# Designing a minibinder against a prolyl 4-hydroxylase domain protein

Target sequence: MREILKKDIEIARESGIVTFDDGLEMGLHQIRYTAKEGEPAYSSPLWLHRDDEPLVFVHLFNLTENSLGGDNLIASDHKTITNLIRLTSPLETLLLTKKPYHAVTPLGSGDENPAYRDILLVTFMNK

Starting binder, 79 residues: SEEAREALRRLARLRRGSAREVIRAWAAFQAIEQDADDIDVEIPDDVRRNPPRRPARSVADAVDRLRRNGVVVLRPDDQ

Computed backbone of the complex, before any changes:
Amino acid sequence: MREILKKDIEIARESGIVTFDDGLEMGLHQIRYTAKEGEPAYSSPLWLHRDDEPLVFVHLFNLTENSLGGDNLIASDHKTITNLIRLTSPLETLLLTKKPYHAVTPLGSGDENPAYRDILLVTFMNK
Amino acid sequence: SEEAREALRRLARLRRGSAREVIRAWAAFQAIEQDADDIDVEIPDDVRRNPPRRPARSVADAVDRLRRNGVVVLRPDDQ
């Protein structure tokens, strides 16, 4: 955990996208998406959007082998999709600014067992 | 909402099909969810699934990619 956050902070500092001052807030969110047979898991919004935070790190901690979906859609505007990105290996990280629109497709289970996608979301926001 | 549930299941069952297939399934679900005939989405011929997997090896490389594209995928150096 500490080494992940140190690297995130180093990238955030070198990027110049956020200002490192007393008003900078760093958010940490551990999230498990659980899909059951016939019951996909998803988060809102499912449509293309921009986050409020100027810089976001999505660290994958776990994706079970029976997982389906959970794809990141990247778009250049509110309707034009340019990339579809699926994080699959532990500690792969998706970094996002406010520049692209994005969405995440629902997570599904490929068999009768639950499927899990575990992420650590690290956000930076100037007050 | 039976139609929406079936569309969501179809979307969730797409394994690693083409990017176009995934995007169309997602748009179909969104149209149902929003009670619309369709969703205004464009899928250019050059849409890419999983951009190049070469990891950024340095902070400078990661920052450069992030500034150019607004999005980048990283892997840890410990492999």

The target is a prolyl 4-hydroxylase alpha subunit Fe(2+) 2OG dioxygenase domain-containing protein, and the site is broad. Binder helix 1 lies by target P40 and P106, while helix 2 sets W26 among target L46, W47 and L73. The binder's central loop follows target K79 to L84. Helix 3 meets target E10 to I17, and the binder's strand pairs with target T93 to T97 before ending in a short tail.

All structures and outcomes here are computed predictions, with no experimental test behind them. Each trial is compared with the working design, meaning the best so far, and substitutions always refer to the binder.

## Helix 3, the strand and the loops

Trial 1. The L66R/D77F variant shows reduced predicted binding. In helix 3, L66 nestles against target I17, L95 and T97, whereas arginine finds no lasting partner. In the tail, F77 reaches target I4, K7 and H59, where aspartate had no steady contact. Putting a charge in the hydrophobic patch probably costs more than the new ring gains.

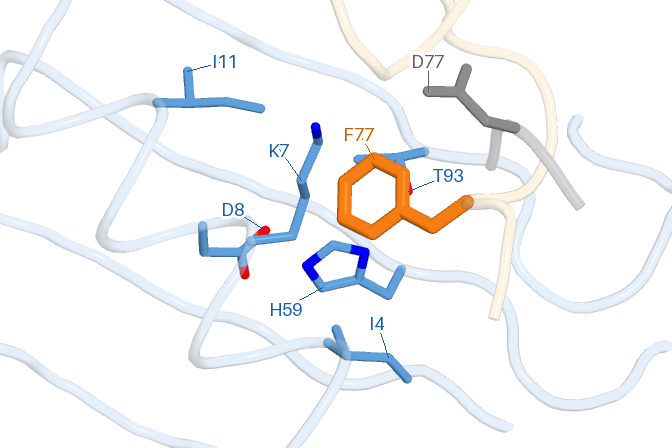
D77F near target I4, K7 and H59, with the old binder laid onto the new pose, the old side chain gray, the new one orange and target residues blue. Dashes in these pictures mark polar contacts in a single prediction; the text follows the consensus of the predictions, so the two can differ.

Trial 2. Adding L11W/V47A/R49Y should make no real difference to predicted binding. In helix 1, W11 extends leucine's contact with target P106 to G69 and T105. In the central loop, A47 gives up most of valine's contact with target I81 and T82, and Y49 trades a salt bridge to target D71 for hydrogen bonds to D71 and R86. Gains and losses may cancel, and the starting binder remains the working design.

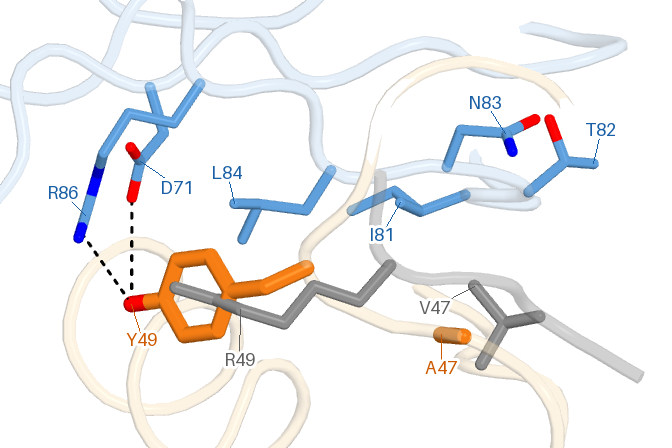
R49Y and V47A beside target D71, I81, T82, L84 and R86.

Trial 3. For A12L/P44A/V71H, the predicted binding outlook is positive. In helix 1, L12 reaches target L68, where alanine met P40. In the loop, A44 exchanges proline's contact with target T80 for one with T82 and a backbone hydrogen bond to I81, plausibly because alanine has the amide hydrogen that proline lacks. On the strand, H71 keeps target I74 but leaves L96. The credit cannot be divided, and all three enter the working design.

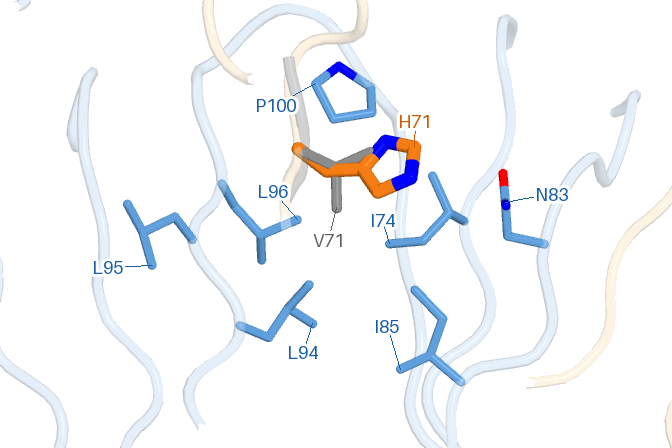
V71H among target I74, L94, L95 and L96.

Trial 4. D46Y/N50M weakens predicted affinity. Loop position 46 only grazes target T82 with either side chain. N50 pairs its backbone with target L84, while M50 merely brushes L84 and R86. Losing that pairing is the likelier cause, and it shows how a side-chain change can disturb a backbone bond.

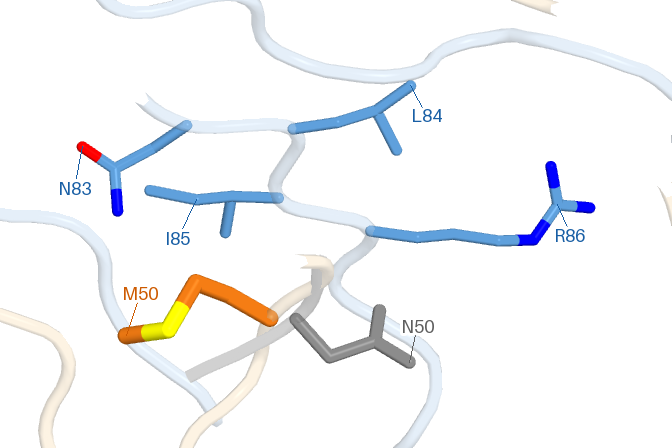
N50M next to target N83, L84, I85 and R86.

Trial 5. In silico, Q34I/P76N lowers affinity. In helix 2, I34 meets target K79, where glutamine skimmed W47. In the tail, N76 replaces proline's packing against target L91 and E92 with hydrogen bonds to K7 and the L91 backbone. However, the pose shifts, and binder D40 and E42 lose their salt bridge and backbone bond, respectively, to target K79. The new bonds apparently do not repay that disruption.

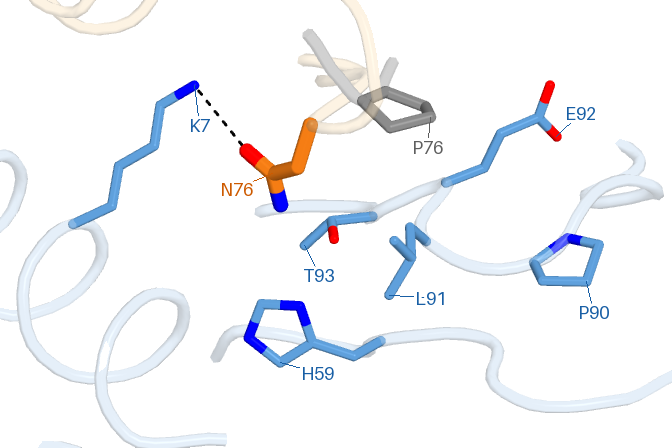
P76N near target K7, L91 and E92.

## Helices 1 and 2 and the central loop

Trial 6. The L12A/A44P variant shows reduced predicted binding. It undoes two earlier substitutions: A12 only skims target L68, which leucine pressed against, and P44 returns to target T80, giving up the backbone bond to I81. So H71 alone does not reproduce the earlier gain, and at least one of the reverted residues seems to contribute.

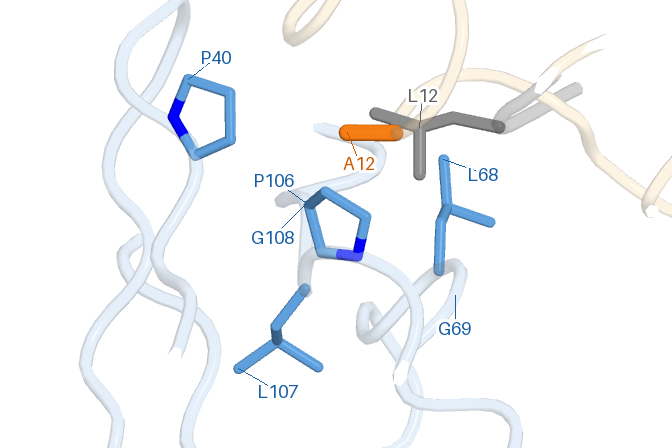
L12A facing target P40, L68, G69 and G108.

Trial 7. Adding I23L/D46N is expected to make binding weaker. In helix 2, L23 keeps isoleucine's contact with target I81 and adds L73, while N46 stays as peripheral as aspartate. Meanwhile, binder W26 loses target L48 and binder F29 loses target Y42. The differently branched side chain at 23 may unsettle these aromatic neighbours.

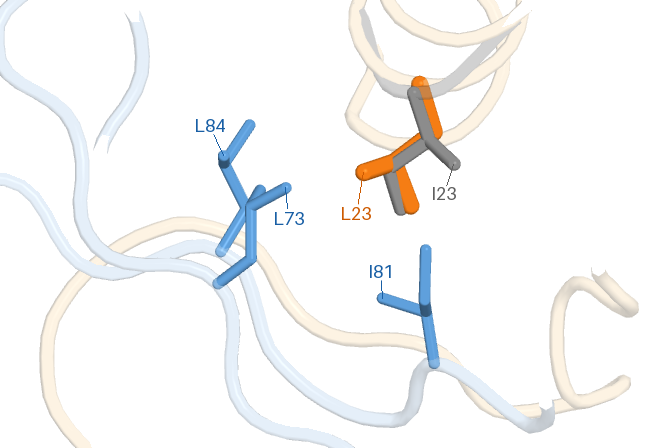
I23L beside target L73, I81 and L84.

Trial 8. With V22I/A44P, the predicted outlook for binding is favorable. In helix 2, I22 rests against target L84 as valine did, perhaps filling the space better with its extra carbon. P44 again swaps the backbone bond to target I81 for contact with T80, so that bond appears dispensable. This points to the loss of L12 as the likelier problem in trial 6. Both substitutions join the working design.

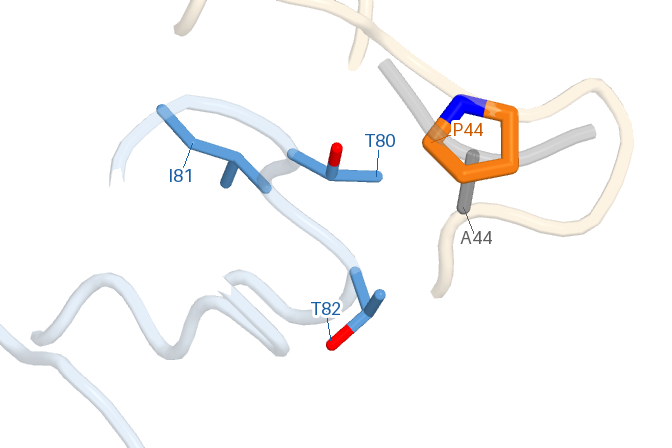
A44P alongside target T80, I81 and T82.

Trial 9. L8Q/I23V/V63L sharply weakens predicted affinity. In helix 1, Q8 keeps target P40 and hydrogen-bonds to Y42, but loses leucine's contact with P106. V23 still meets target I81, and L63 in helix 3 still meets E14 and S15. Elsewhere, binder W26 loses target I81 and A103, and binder Q30 loses target W47. Helix 2 may be seated less well, though no single substitution can be blamed.

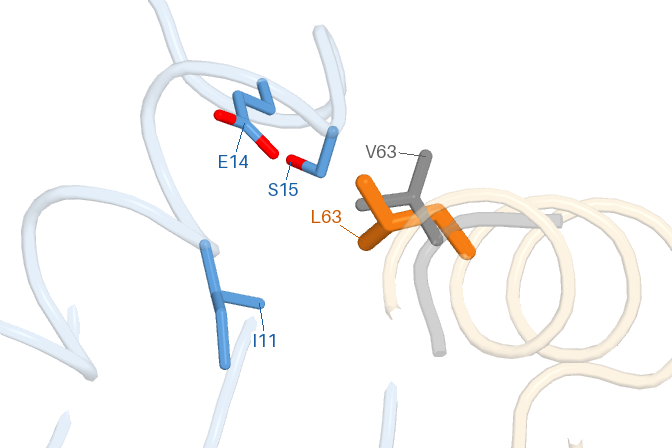
V63L near target I11, E14 and S15.

Trial 10. In silico, A19G/P44A should lower affinity. A44 leaves target T80 and regains T82 and the backbone bond to I81, while position 19 stays at the fringe of target L84. These contacts do not explain the decline. Glycine may destabilize helix 2, or proline may usefully stiffen the loop.

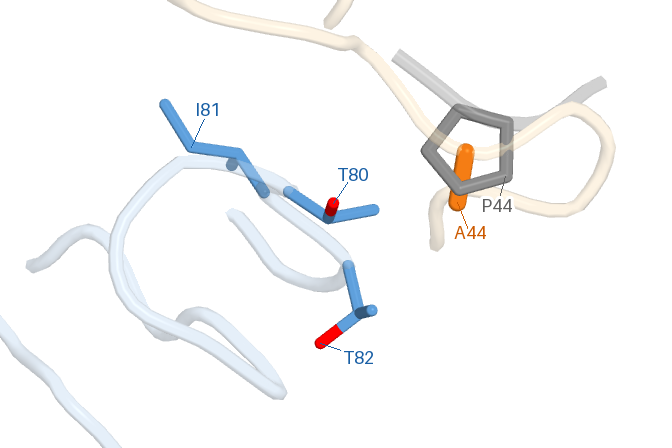
P44A alongside target T80, I81 and T82.

## The strand, the tail and the helix contacts

Trial 11. The L11F/R67K variant is predicted to bind less well. F11 reaches target T105, where leucine now only brushes P106. In helix 3, R67 hydrogen-bonds to the backbones of target E14 and S15, but lysine holds only S15, perhaps because it lacks arginine's broad guanidinium group. Binder W26 also loses target L48 and I81.

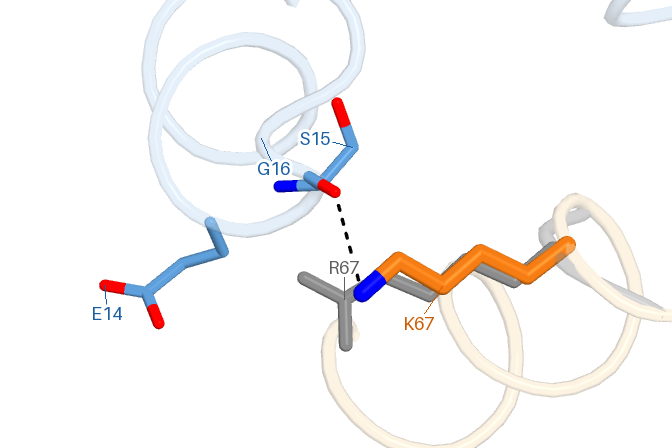
R67K beside target E14, S15 and G16.

Trial 12. Adding V72L/Q79L should make predicted binding tighter. On the strand, L72 keeps the backbone pairing with target L95 but loses valine's side-chain contact there. In the tail, L79 lies against target K7, where glutamine had no steady partner. Leucine may suit the nonpolar stem of that lysine, although its effect is not isolated. Both substitutions are carried forward.

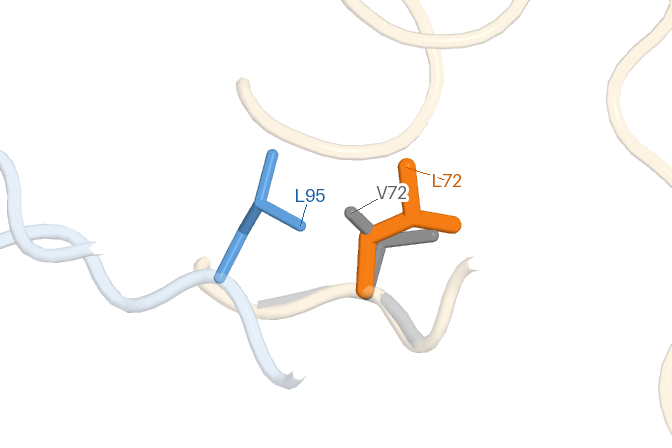
V72L next to target L95.

Trial 13. For Q30F/R49Y, the predicted binding outlook is negative. In helix 2, F30 still contacts target L46 and W47, but cannot make glutamine's hydrogen bond to the L46 backbone. Y49 keeps target L84 and lies against R86, removing a close approach of two positive charges. Since R49Y was part of a neutral combination earlier, suspicion falls on the lost hydrogen bond.

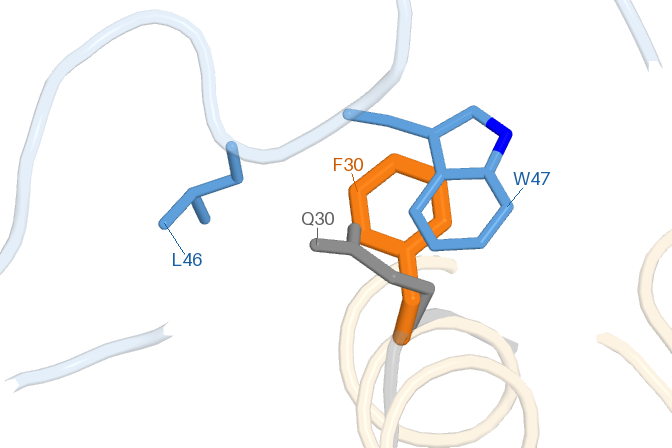
Q30F against target L46 and W47.

Trial 14. E33L/Q34L/L66V reduces predicted affinity. The two helix 2 leucines offer little: L33 gains only a glancing contact with target L46, and L34 loses glutamine's light touch on W47. V66 keeps target L95 but no longer reaches I17 or T97, and binder L74 loses target L95. Valine is probably too short for this patch.

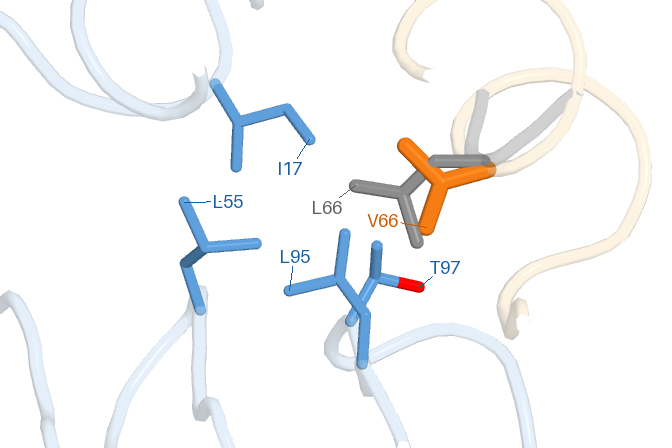
L66V among target I17, L55, L95 and T97.

Trial 15. In silico, E42A/L72Q/L79K lowers affinity markedly. In the loop, A42 keeps its backbone bonds to target K79 and I81 but loses glutamate's packing against K79. Q72 retains the pairing with target L95. The binder's new K79 leaves target K7 for a salt bridge with E10, while binder L66 loses target I17 and binder H71 loses target L94. Intact backbone bonds and a new salt bridge seem unable to make up for lost packing.

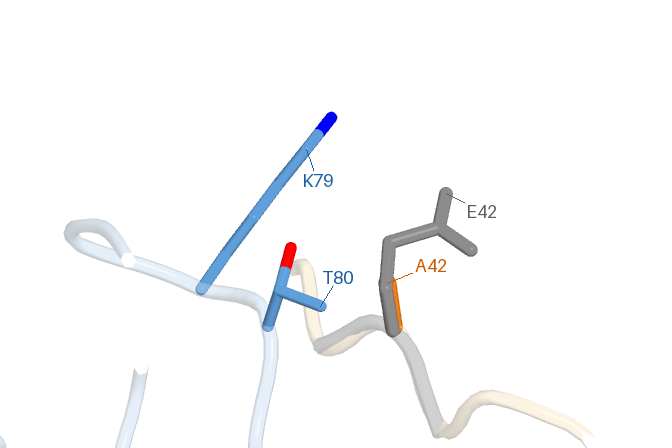
E42A beside target K79 and T80.

## Helix 1 and the face of helix 2

Trial 16. The L12F/R49K/L79M variant shows essentially unchanged predicted binding. F12 adds target P40, P106 and L107 to leucine's contacts with L68 and G108. K49 loses target L84 while staying near the like-charged R86, and M79 keeps target K7. The wider footprint at 12 brings no net gain in this combination, so the working design stands.

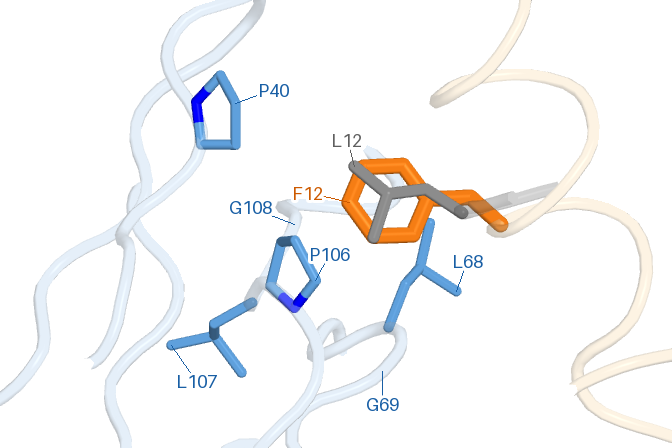
L12F among target P40, L68, P106, L107 and G108.

Trial 17. Adding L11F/E33L is expected to weaken binding. F11 meets target G69 and T105 in place of leucine's faint contact with P106, and L33 grazes target L46, where glutamate had no steady partner. The contacts do not account for the loss. Each substitution has now appeared in two unfavorable combinations, but neither has been tried alone.

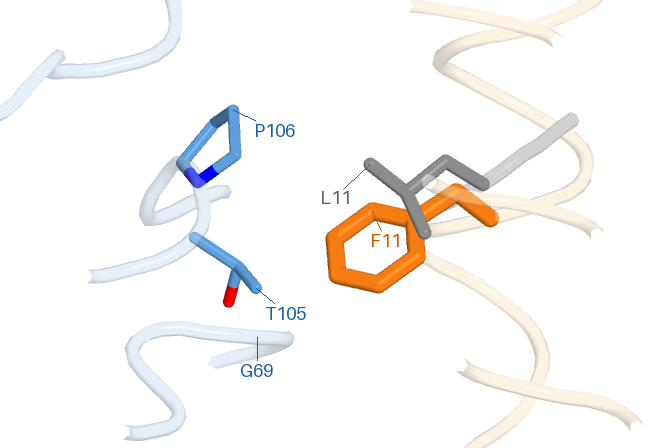
L11F near target G69, T105 and P106.

Trial 18. With L8F/Q30M, the predicted outlook for binding is unfavorable. F8 contacts target P40 and P106 just as leucine does. M30 stays against target L46 and W47 but loses the hydrogen bond to the L46 backbone. Phenylalanine lost the same bond, which strengthens the inference that position 30 needs a donor.

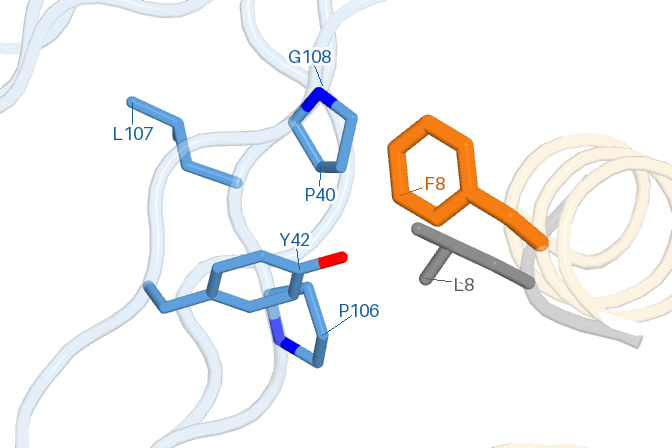
L8F beside target P40, Y42 and P106.

## The interface as a whole

The best design is the one from trial 12, carrying A12L/V22I/V71H/V72L/Q79L relative to the start. Its predicted binding is far better than the starting binder's, and its interface is modelled with confidence.

Final sequence: SEEAREALRRLLRLRRGSAREIIRAWAAFQAIEQDADDIDVEIPDDVRRNPPRRPARSVADAVDRLRRNGHLVLRPDDL

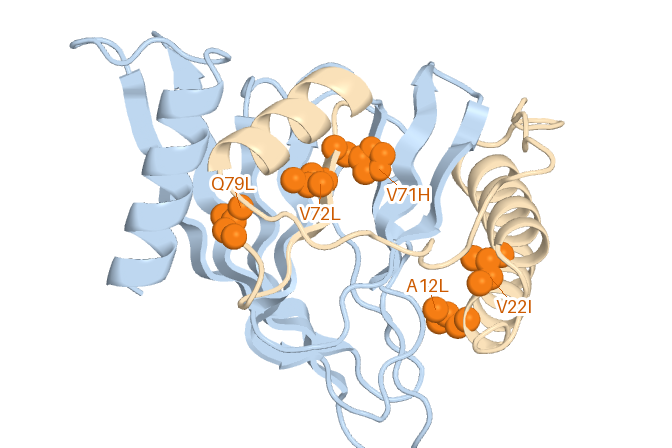
The final complex, with the target pale blue, the binder pale orange and the side chains that differ from the start as orange spheres.

The predictions favor well-fitted hydrophobic side chains along the helices: binder L8 against target P40 and P106, L12 against L68, I22 against L84, I23 against I81, and L66 across I17, L95 and T97. Binder W26, never substituted, sits among target W47, L48, L73, I81, A103 and T105, and several variants with weaker predicted binding erode its contacts. In the tail, the models favor a nonpolar residue at binder position 79 against target K7.

The favored polar contacts are mostly to the target's backbone. Binder Q30 donates a hydrogen bond to target L46, and binder R67 to target S15. Binder E42 and N50 pair with the target's K79 to L84 stretch, and binder G70, L72 and L74 with its T93 to T97 strand.

Because substitutions came in groups, these preferences remain inferences. The predictions argue against a charged or shorter residue at binder position 66, a purely hydrophobic one at 30, and changes that disturb the loop's pairing with target K79 or L84. They also give little reason to add hydrophobic bulk at peripheral binder positions such as 11, 33, 34 and 46.